Researcher: The target is a bacterial RidA family protein: MAIEKQVVRYGPMEQFIPEGVRSGDLLTLSGQVSLDASGAVVGEDDIAAQVVQAYKNVKEVLSHFDATMDNIVDEMWLVTDISNVMASMGTVWPLRAEAYGVANPDVSQTLVQVGGLAMPGLMIEVKCIARV

The starting nanobody, numbered sequentially along its chain, is: QVQLVESGGGLVQPGGRLRLSCAASGFIFRVWTMQWYRQSPGTERELVAAISGLFGLTDYGDSVKGRFTISRDNAKTTVYLEMNSLKPEDTATYYCSARRRGVDYWGRGTQVTVSS

Predicted complex (target, then binder):
């Protein structure tokens, strides 16, 4: 018997990939990148702008499940240039905290460099798992 | 404003071939999934094919798998439907479609008639 899933689809890949999937109390989000509602990259060469936009998109997916950033238990930062991100931590880490609304969110975290993301100009993808 | 203009429909014999085109404008074409739907009189629109923007992933309705091919040309902002081995059951108005953030955009449609 297949498990029951509630899905939300509205992004550029919606026919193929949902933005979020809920099964019971588990909610997984597709990785979010710095794209605005039109599909344009926000903040080319600007990691701080991309972090802000990526979390804005995370919040949008959560809202479709009546969830908030408080529901996130795990996140992964997939970045194209880890040296640049490390050099920018004084700026981007407070922006992350602002997105969560607390200084030190209780969220497990992975930071890893990848060979590339889905579109030119993307510097970070934020992958989240939540409990609802 | 989003504009979708279909062309290439017509009358064709069973077993024949047609190629439909859809010229798109008013949005970032290369990012968004494009679709073909069809509708016969007295029926609901049904998905024929879909193609994603960045990776060219495709999906097909069961009744057209192996006979129809969807493709896109991002430089020309055009999506195509190559229709082979046409059957009378394929007779319908074919619509180009884009779905962006829960909003569907439709062309006016192009008629395909498969008849002896």
């Amino acid at each position: 018997m297949a498990i029951e899933k509630q899905v939300v689809r509205y992004g550029p890949m919606e026919q193929f990939i949902p933005e979020g999937v809920r099964s019971g109390d588990l909610l997984t989000l597709s990785g979010q990148v710095s794209l605005d509602a039109s599909g344009a990259v926000v903040g080319e060469d600007d990691i701080a702008a991309q972090v802000v936009q990526a979390y804005k998109n995370v919040k949008e997916v959560l809202s479709h499940f009546d969830a908030t950033m408080d529901n996130i238990v795990d996140e992964m930062w997939l970045v194209t240039d880890i040296s640049n991100v490390m050099a920018s931590m004084g700026t981007v880490w407070p922006l992350r905290a602002e997105a969560y609304g607390v200084a030190n969110p209780d969220v497990s975290q992975t930071l890893v460099q990848v060979g590339g993301l889905a579109m030119p100009g993307l510097m970070i993808e934020v992958k989240c798992i939540a409990r609802v | 404003q989003v504009q979708l203009v279909e062309s290439g429909g017509g009358l064709v014999q069973p077993g024949g071939r047609l190629r439909l085109s859809c010229a798109a404008s008013g949005f970032i074409f290369r990012v968004w999934t494009m679709q073909w739907y069809r509708q016969s009189p007295g029926t609901e629109r049904e998905l024929v094919a879909a193609i994603s923007g960045l990776f060219g992933l495709t999906d097909y309705g069961d009744s057209v798998k192996g006979r129809f091919t969807i493709s896109r040309d991002n430089a020309k902002t055009t999506v195509y439907l190559e229709m082979n081995s046409l059957k009378p059951e394929d007779t319908a108005t074919y619509y180009c479609s884009a779905r962006r953030r829960g909003v569907d955009y439709w062309g006016r449609g192009t008629q395909v008639t498969v008849s002896s």

Modeller: Every structure here is computed, and every verdict on binding comes from assessing those predicted interfaces rather than from measurement.

Researcher: In round 1, if the binder acquires V31N, L54Y and F55Y, which way does binding move?

Modeller: Downward, the prediction says, so the starting design remains the reference, our best so far. Binder V31 in CDR1 touches target P12, G39 and M119, while in CDR2 L54 meets M119 and F55 meets M13 and A118. Added polarity may suit this greasy patch poorly, but the variant has no reliable pose, and the three effects cannot be separated.

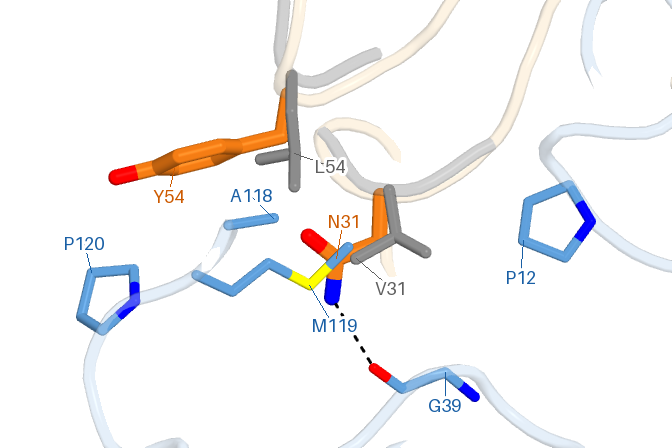
V31N and L54Y near target P12, G39 and M119, with old side chains gray, new ones orange and target residues blue. The close-ups each come from a single predicted structure, whose polar contacts are dashed; the text follows the consensus of the predictions, so the two can differ.

Researcher: What would you expect from I28T in round 2?

Modeller: Probably weaker binding. I28 in CDR1 rests against target G39 and A40. Threonine is smaller and more polar, so it may cover them less well, though its placement is uncertain.

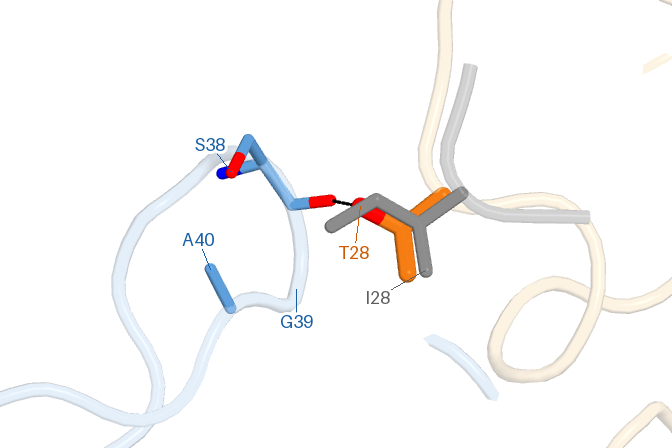
I28T beside target S38, G39 and A40.

Researcher: Does round 3, with V31P, L54F and F55Y, cost us anything?

Modeller: Yes, predicted binding falls, and no dependable pose emerges. These positions again cover the patch around target M119. Proline restricts the backbone and the other substitutions add bulk. F55Y is common to both triple variants, but is never isolated.

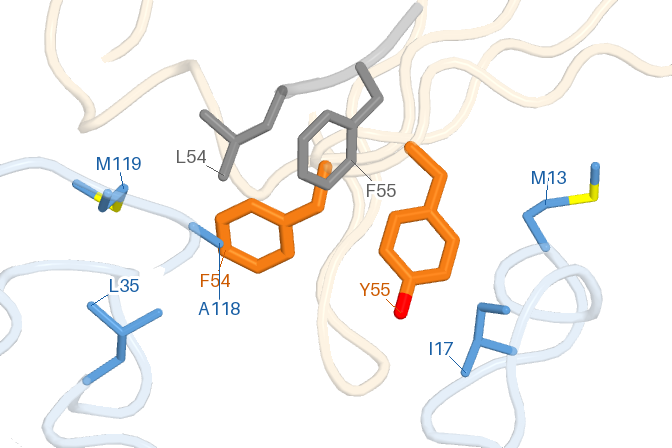
L54F and F55Y near target M13, A118 and M119.

Researcher: Explain what I51V does in round 4.

Modeller: It enhances predicted binding and joins the reference. This CDR2 residue only grazes target F16 both before and after losing a carbon, so the contacts do not explain the gain.

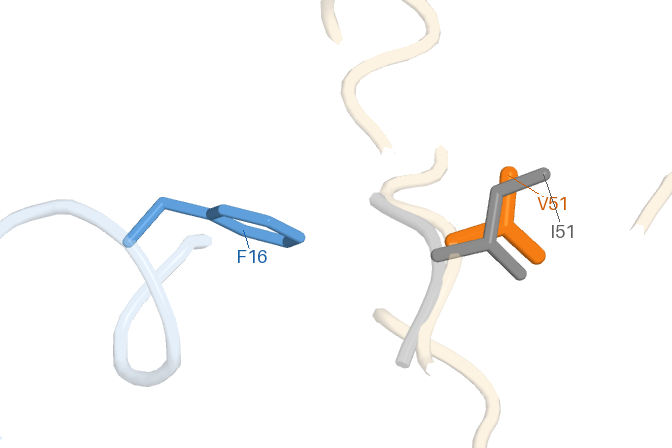
I51V near target F16.

Researcher: Does R101K strengthen the binder's hold in round 5?

Modeller: No, the modelled hold is far weaker. R101 in CDR3 lies against target Y10 and A37, makes a backbone hydrogen bond with Y10 and forms a salt bridge with E60. Lysine keeps the charge but has less reach and fewer hydrogen-bond donors. That may matter in this version of the loop, although the variant cannot be placed reliably.

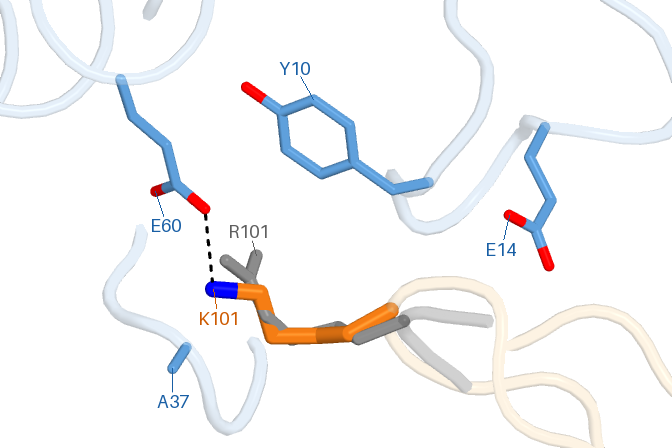
R101K with target Y10, E14, A37 and E60.

Researcher: Is round 6, combining V31Y, R99N and R101I, predicted to strengthen or weaken binding?

Modeller: To weaken it greatly, with no trustworthy pose. CDR3 gives up the charges behind its salt bridges, R99 to target E14 and R101 to target E60, while CDR1 gains a large ring at position 31. Any of these could contribute.

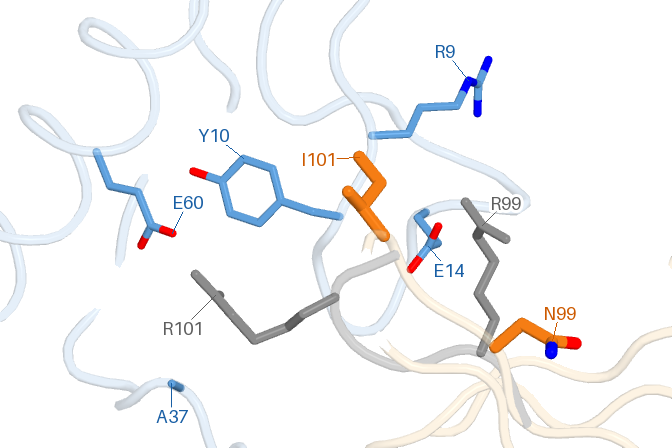
R101I and R99N near target Y10, E14 and E60, with the variant laid onto the earlier design's pose.

Researcher: Suppose the reference acquires D104N in round 7. Where does binding go?

Modeller: Upward, most likely, and this becomes the reference. Neither residue at this CDR3 position keeps steady contact with the target. Elsewhere, binder Q35 gains a hydrogen bond to target Q15, and the backbones of binder R101 and G102 gain bonds to target E14. Binder T33 loses its backbone-to-backbone bond with target P12, and binder F55 leaves target A118. Removing a negative charge may help the loop settle beside acidic E14.

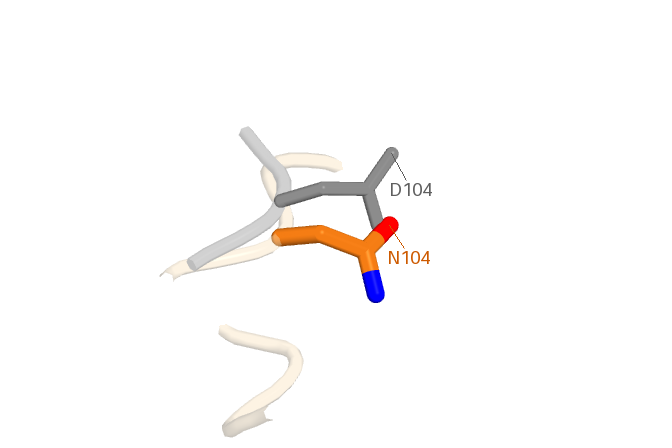
D104N, with no target residue close enough to be drawn.

Researcher: What do you expect A50M to do in round 8?

Modeller: Probably weaken binding. In CDR2, A50 touches target Q15, and the longer methionine reaches F16 too. However, binder W32 loses contact with target G11 and P12, along with its hydrogen bond to the S38 backbone. Those losses may outweigh the additions, which include a backbone bond from binder G53 to target P12.

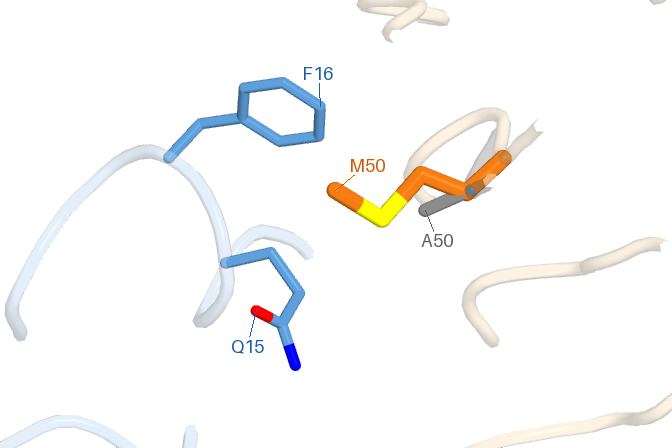
A50M beside target Q15 and F16.

Researcher: Round 9 applies R101K to the present reference. Is there a cost?

Modeller: Yes, a large predicted loss, again without a credible pose. Here R101 has its earlier contacts plus the backbone bond to target E14. Even with I51V and D104N present, keeping the charge appears insufficient.

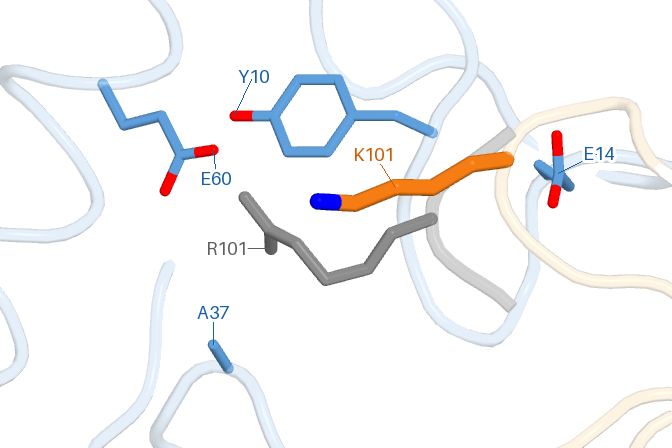
R101K near target Y10, E14, A37 and E60.

Researcher: What does R99F do in round 10?

Modeller: It impairs predicted binding. Phenylalanine still touches target E14 but cannot make arginine's salt bridge. The pose shifts: binder I28 leaves target G39 and A40, and binder V31 leaves G39. New contacts with target S38 and P12 apparently do not compensate.

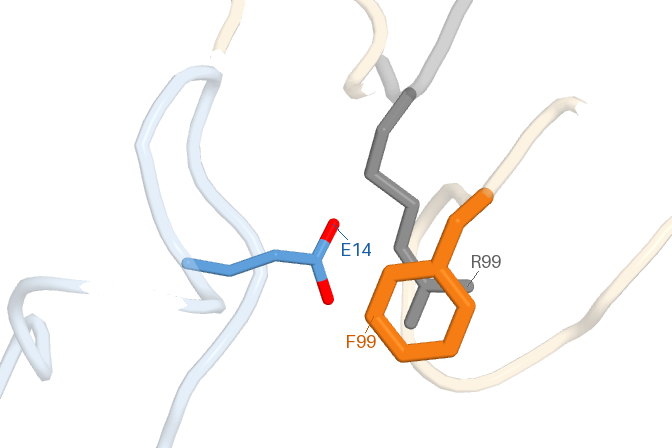
R99F beside target E14.

Researcher: Does R99G tighten the hold in round 11?

Modeller: No, predicted binding is much weaker, and the pose is unresolved. Glycine offers target E14 neither charge nor side-chain contact, and loosens the backbone. Its larger loss compared with phenylalanine suggests that bulk helps here as well as charge.

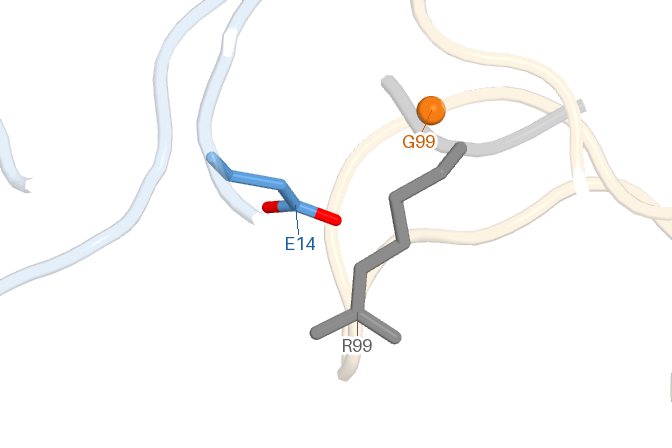
R99G beside target E14.

Researcher: In round 12, is I28G predicted to strengthen or weaken binding?

Modeller: To weaken it sharply, leaving no convincing pose. The side chain covering target G39 and A40 is gone. Together with threonine's milder loss, this suggests position 28 needs hydrophobic bulk.

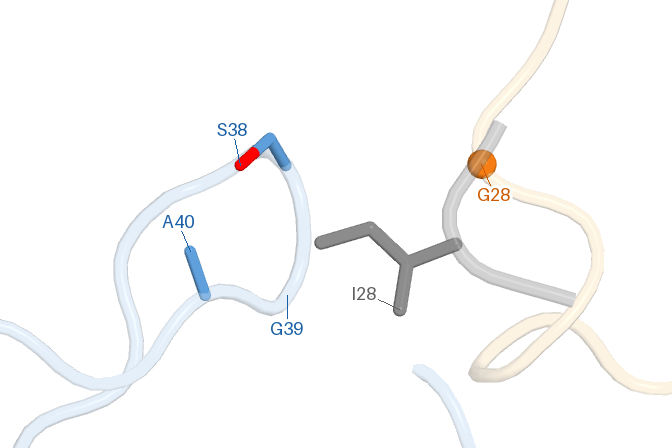
I28G near target S38, G39 and A40.

Researcher: If the reference takes G102D in round 13, which way does binding move?

Modeller: Steeply downward, in the prediction. This CDR3 position keeps its backbone bond to target E14, but now puts a negative charge beside that glutamate. Binder R101 also loses its bond to E14. Repulsion is a plausible cause, and binder F55 regaining target A118 does not offset the loss.

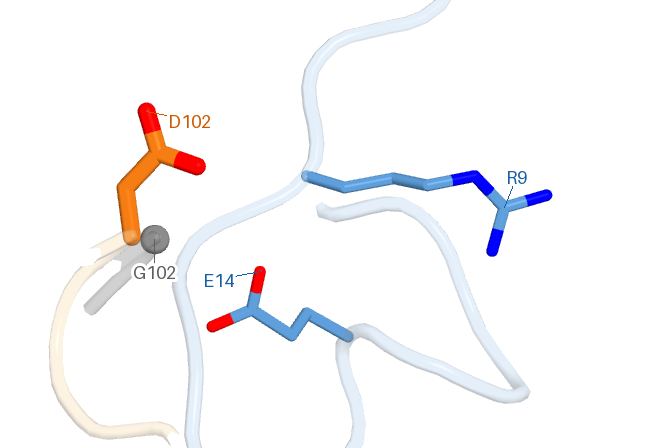
G102D near target R9 and E14.

Researcher: What would you expect of R100N in round 14?

Modeller: Probably weaker binding. R100 in CDR3 only brushes target E14, whereas asparagine hydrogen-bonds to the target's A37 backbone. Yet binder W32 loses its packing against target G11, P12 and S38. As in round 8, a local gain may come at that tryptophan's expense.

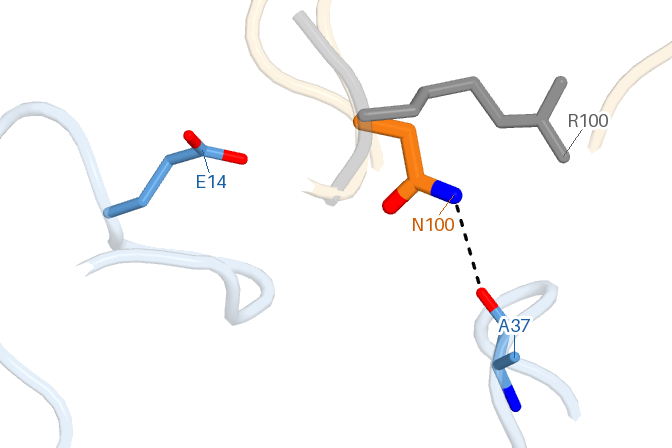
R100N with target E14 and A37.

Researcher: Do R30L, V31I and R99N cost us binding in round 15?

Modeller: Yes, heavily, according to the prediction, and no firm pose is found. In CDR1, R30 has only glancing contact with target M119, and isoleucine enlarges the snugly placed V31. R99N removes the charge that pairs with target E14. That fits the other losses at position 99, though it is not isolated here.

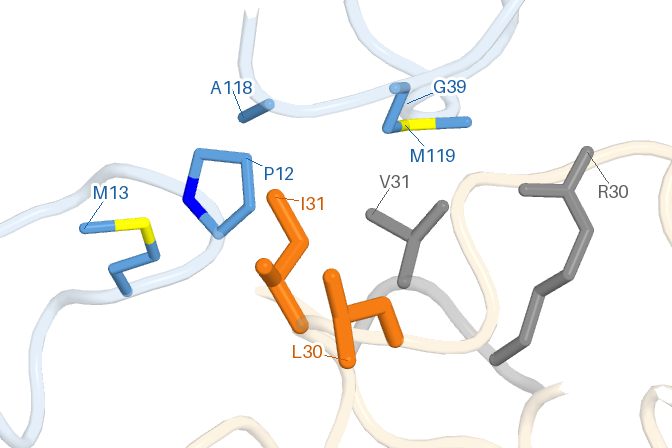
V31I and R30L near target P12, G39 and M119.

Researcher: Explain what A50M, R100P and R101K do together in round 16.

Modeller: They greatly enhance predicted binding, and all three enter the reference. Binder M50 spans target Q15 and F16. P100 has no steady target contact, and K101 lies against target A37 and S38, giving up arginine's links to Y10, E14 and E60. Binder T33 recovers its backbone-to-backbone bond with target P12 and gains packing and a hydrogen bond with Q15. Binder W32 keeps its contacts, though a few others go, including binder V31 with target P12.

A50M and R101K each lower predicted binding alone, so context matters. Proline may reshape CDR3 so that they fit, but no variant isolates its contribution.

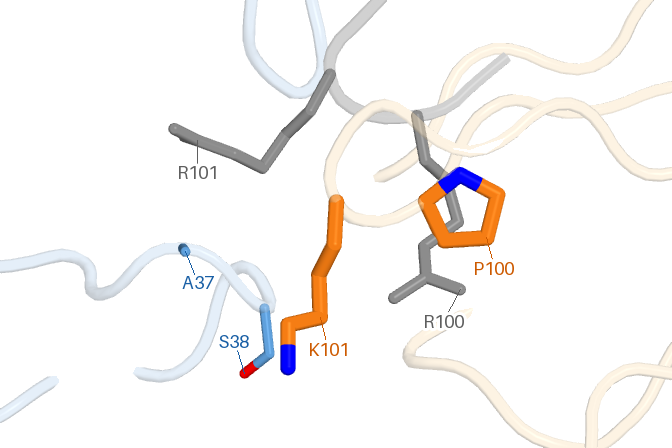
R101K and R100P near target A37 and S38, with the old binder laid onto the new pose.

Researcher: Does round 17, with W32Y, M50A and K101R, strengthen the hold?

Modeller: No, predicted binding drops sharply, with no reliable pose. Tyrosine replaces the broader CDR1 ring that touches target G11, P12 and S38. Alanine gives up methionine's reach to target F16, and arginine returns beside P100, where it may no longer fit. Their separate effects are unknown.

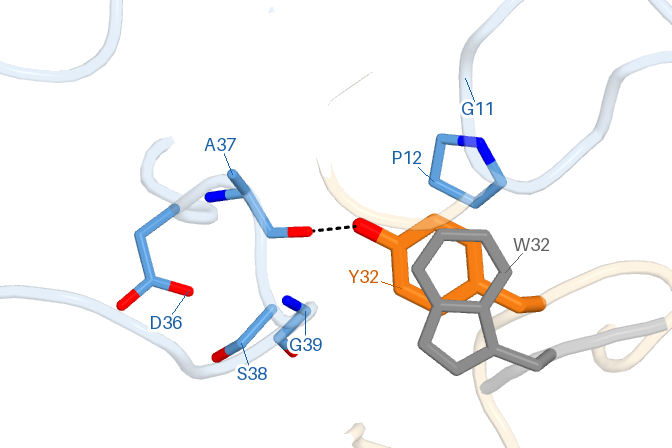
W32Y near target G11, P12 and S38.

Researcher: Which design comes out best overall?

Modeller: The round 16 design, carrying A50M, I51V, R100P, R101K and D104N. Its modelled interface is confident, and it is predicted to bind far better than the start: QVQLVESGGGLVQPGGRLRLSCAASGFIFRVWTMQWYRQSPGTERELVAMVSGLFGLTDYGDSVKGRFTISRDNAKTTVYLEMNSLKPEDTATYYCSARPKGVNYWGRGTQVTVSS

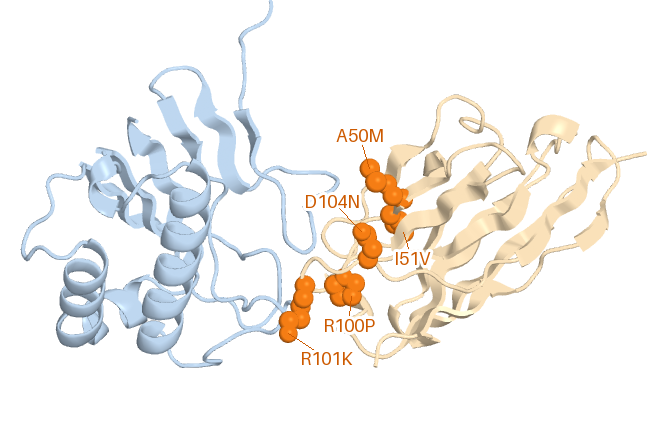
The whole final complex, with the target pale blue, the binder pale orange and side chains that differ from the start as orange spheres.

Researcher: What does this target want from a binder?

Modeller: The predictions favor nonpolar cover for its loops, supported by specific polar contacts. In CDR1, that means hydrophobic I28 over target S38 to A40, and W32 against target G11, P12 and S38. Binder T33 and Q35 supply hydrogen bonds to target Q15, with T33 also holding P12.

Binder M50, S52 and L57 gather around target F16, while binder V31, L54 and F55 cover the patch formed by target M13, A118 and M119. The preference for those last three rests only on grouped substitutions.

In CDR3, the predictions favor positive R99 against target E14 and neutral asparagine at 104. They favor M50, P100 and K101 as a set, alongside V51. They disfavor shrinking position 28, removing the charge at 99, placing an acid at 102, and gaining contacts at the expense of binder W32.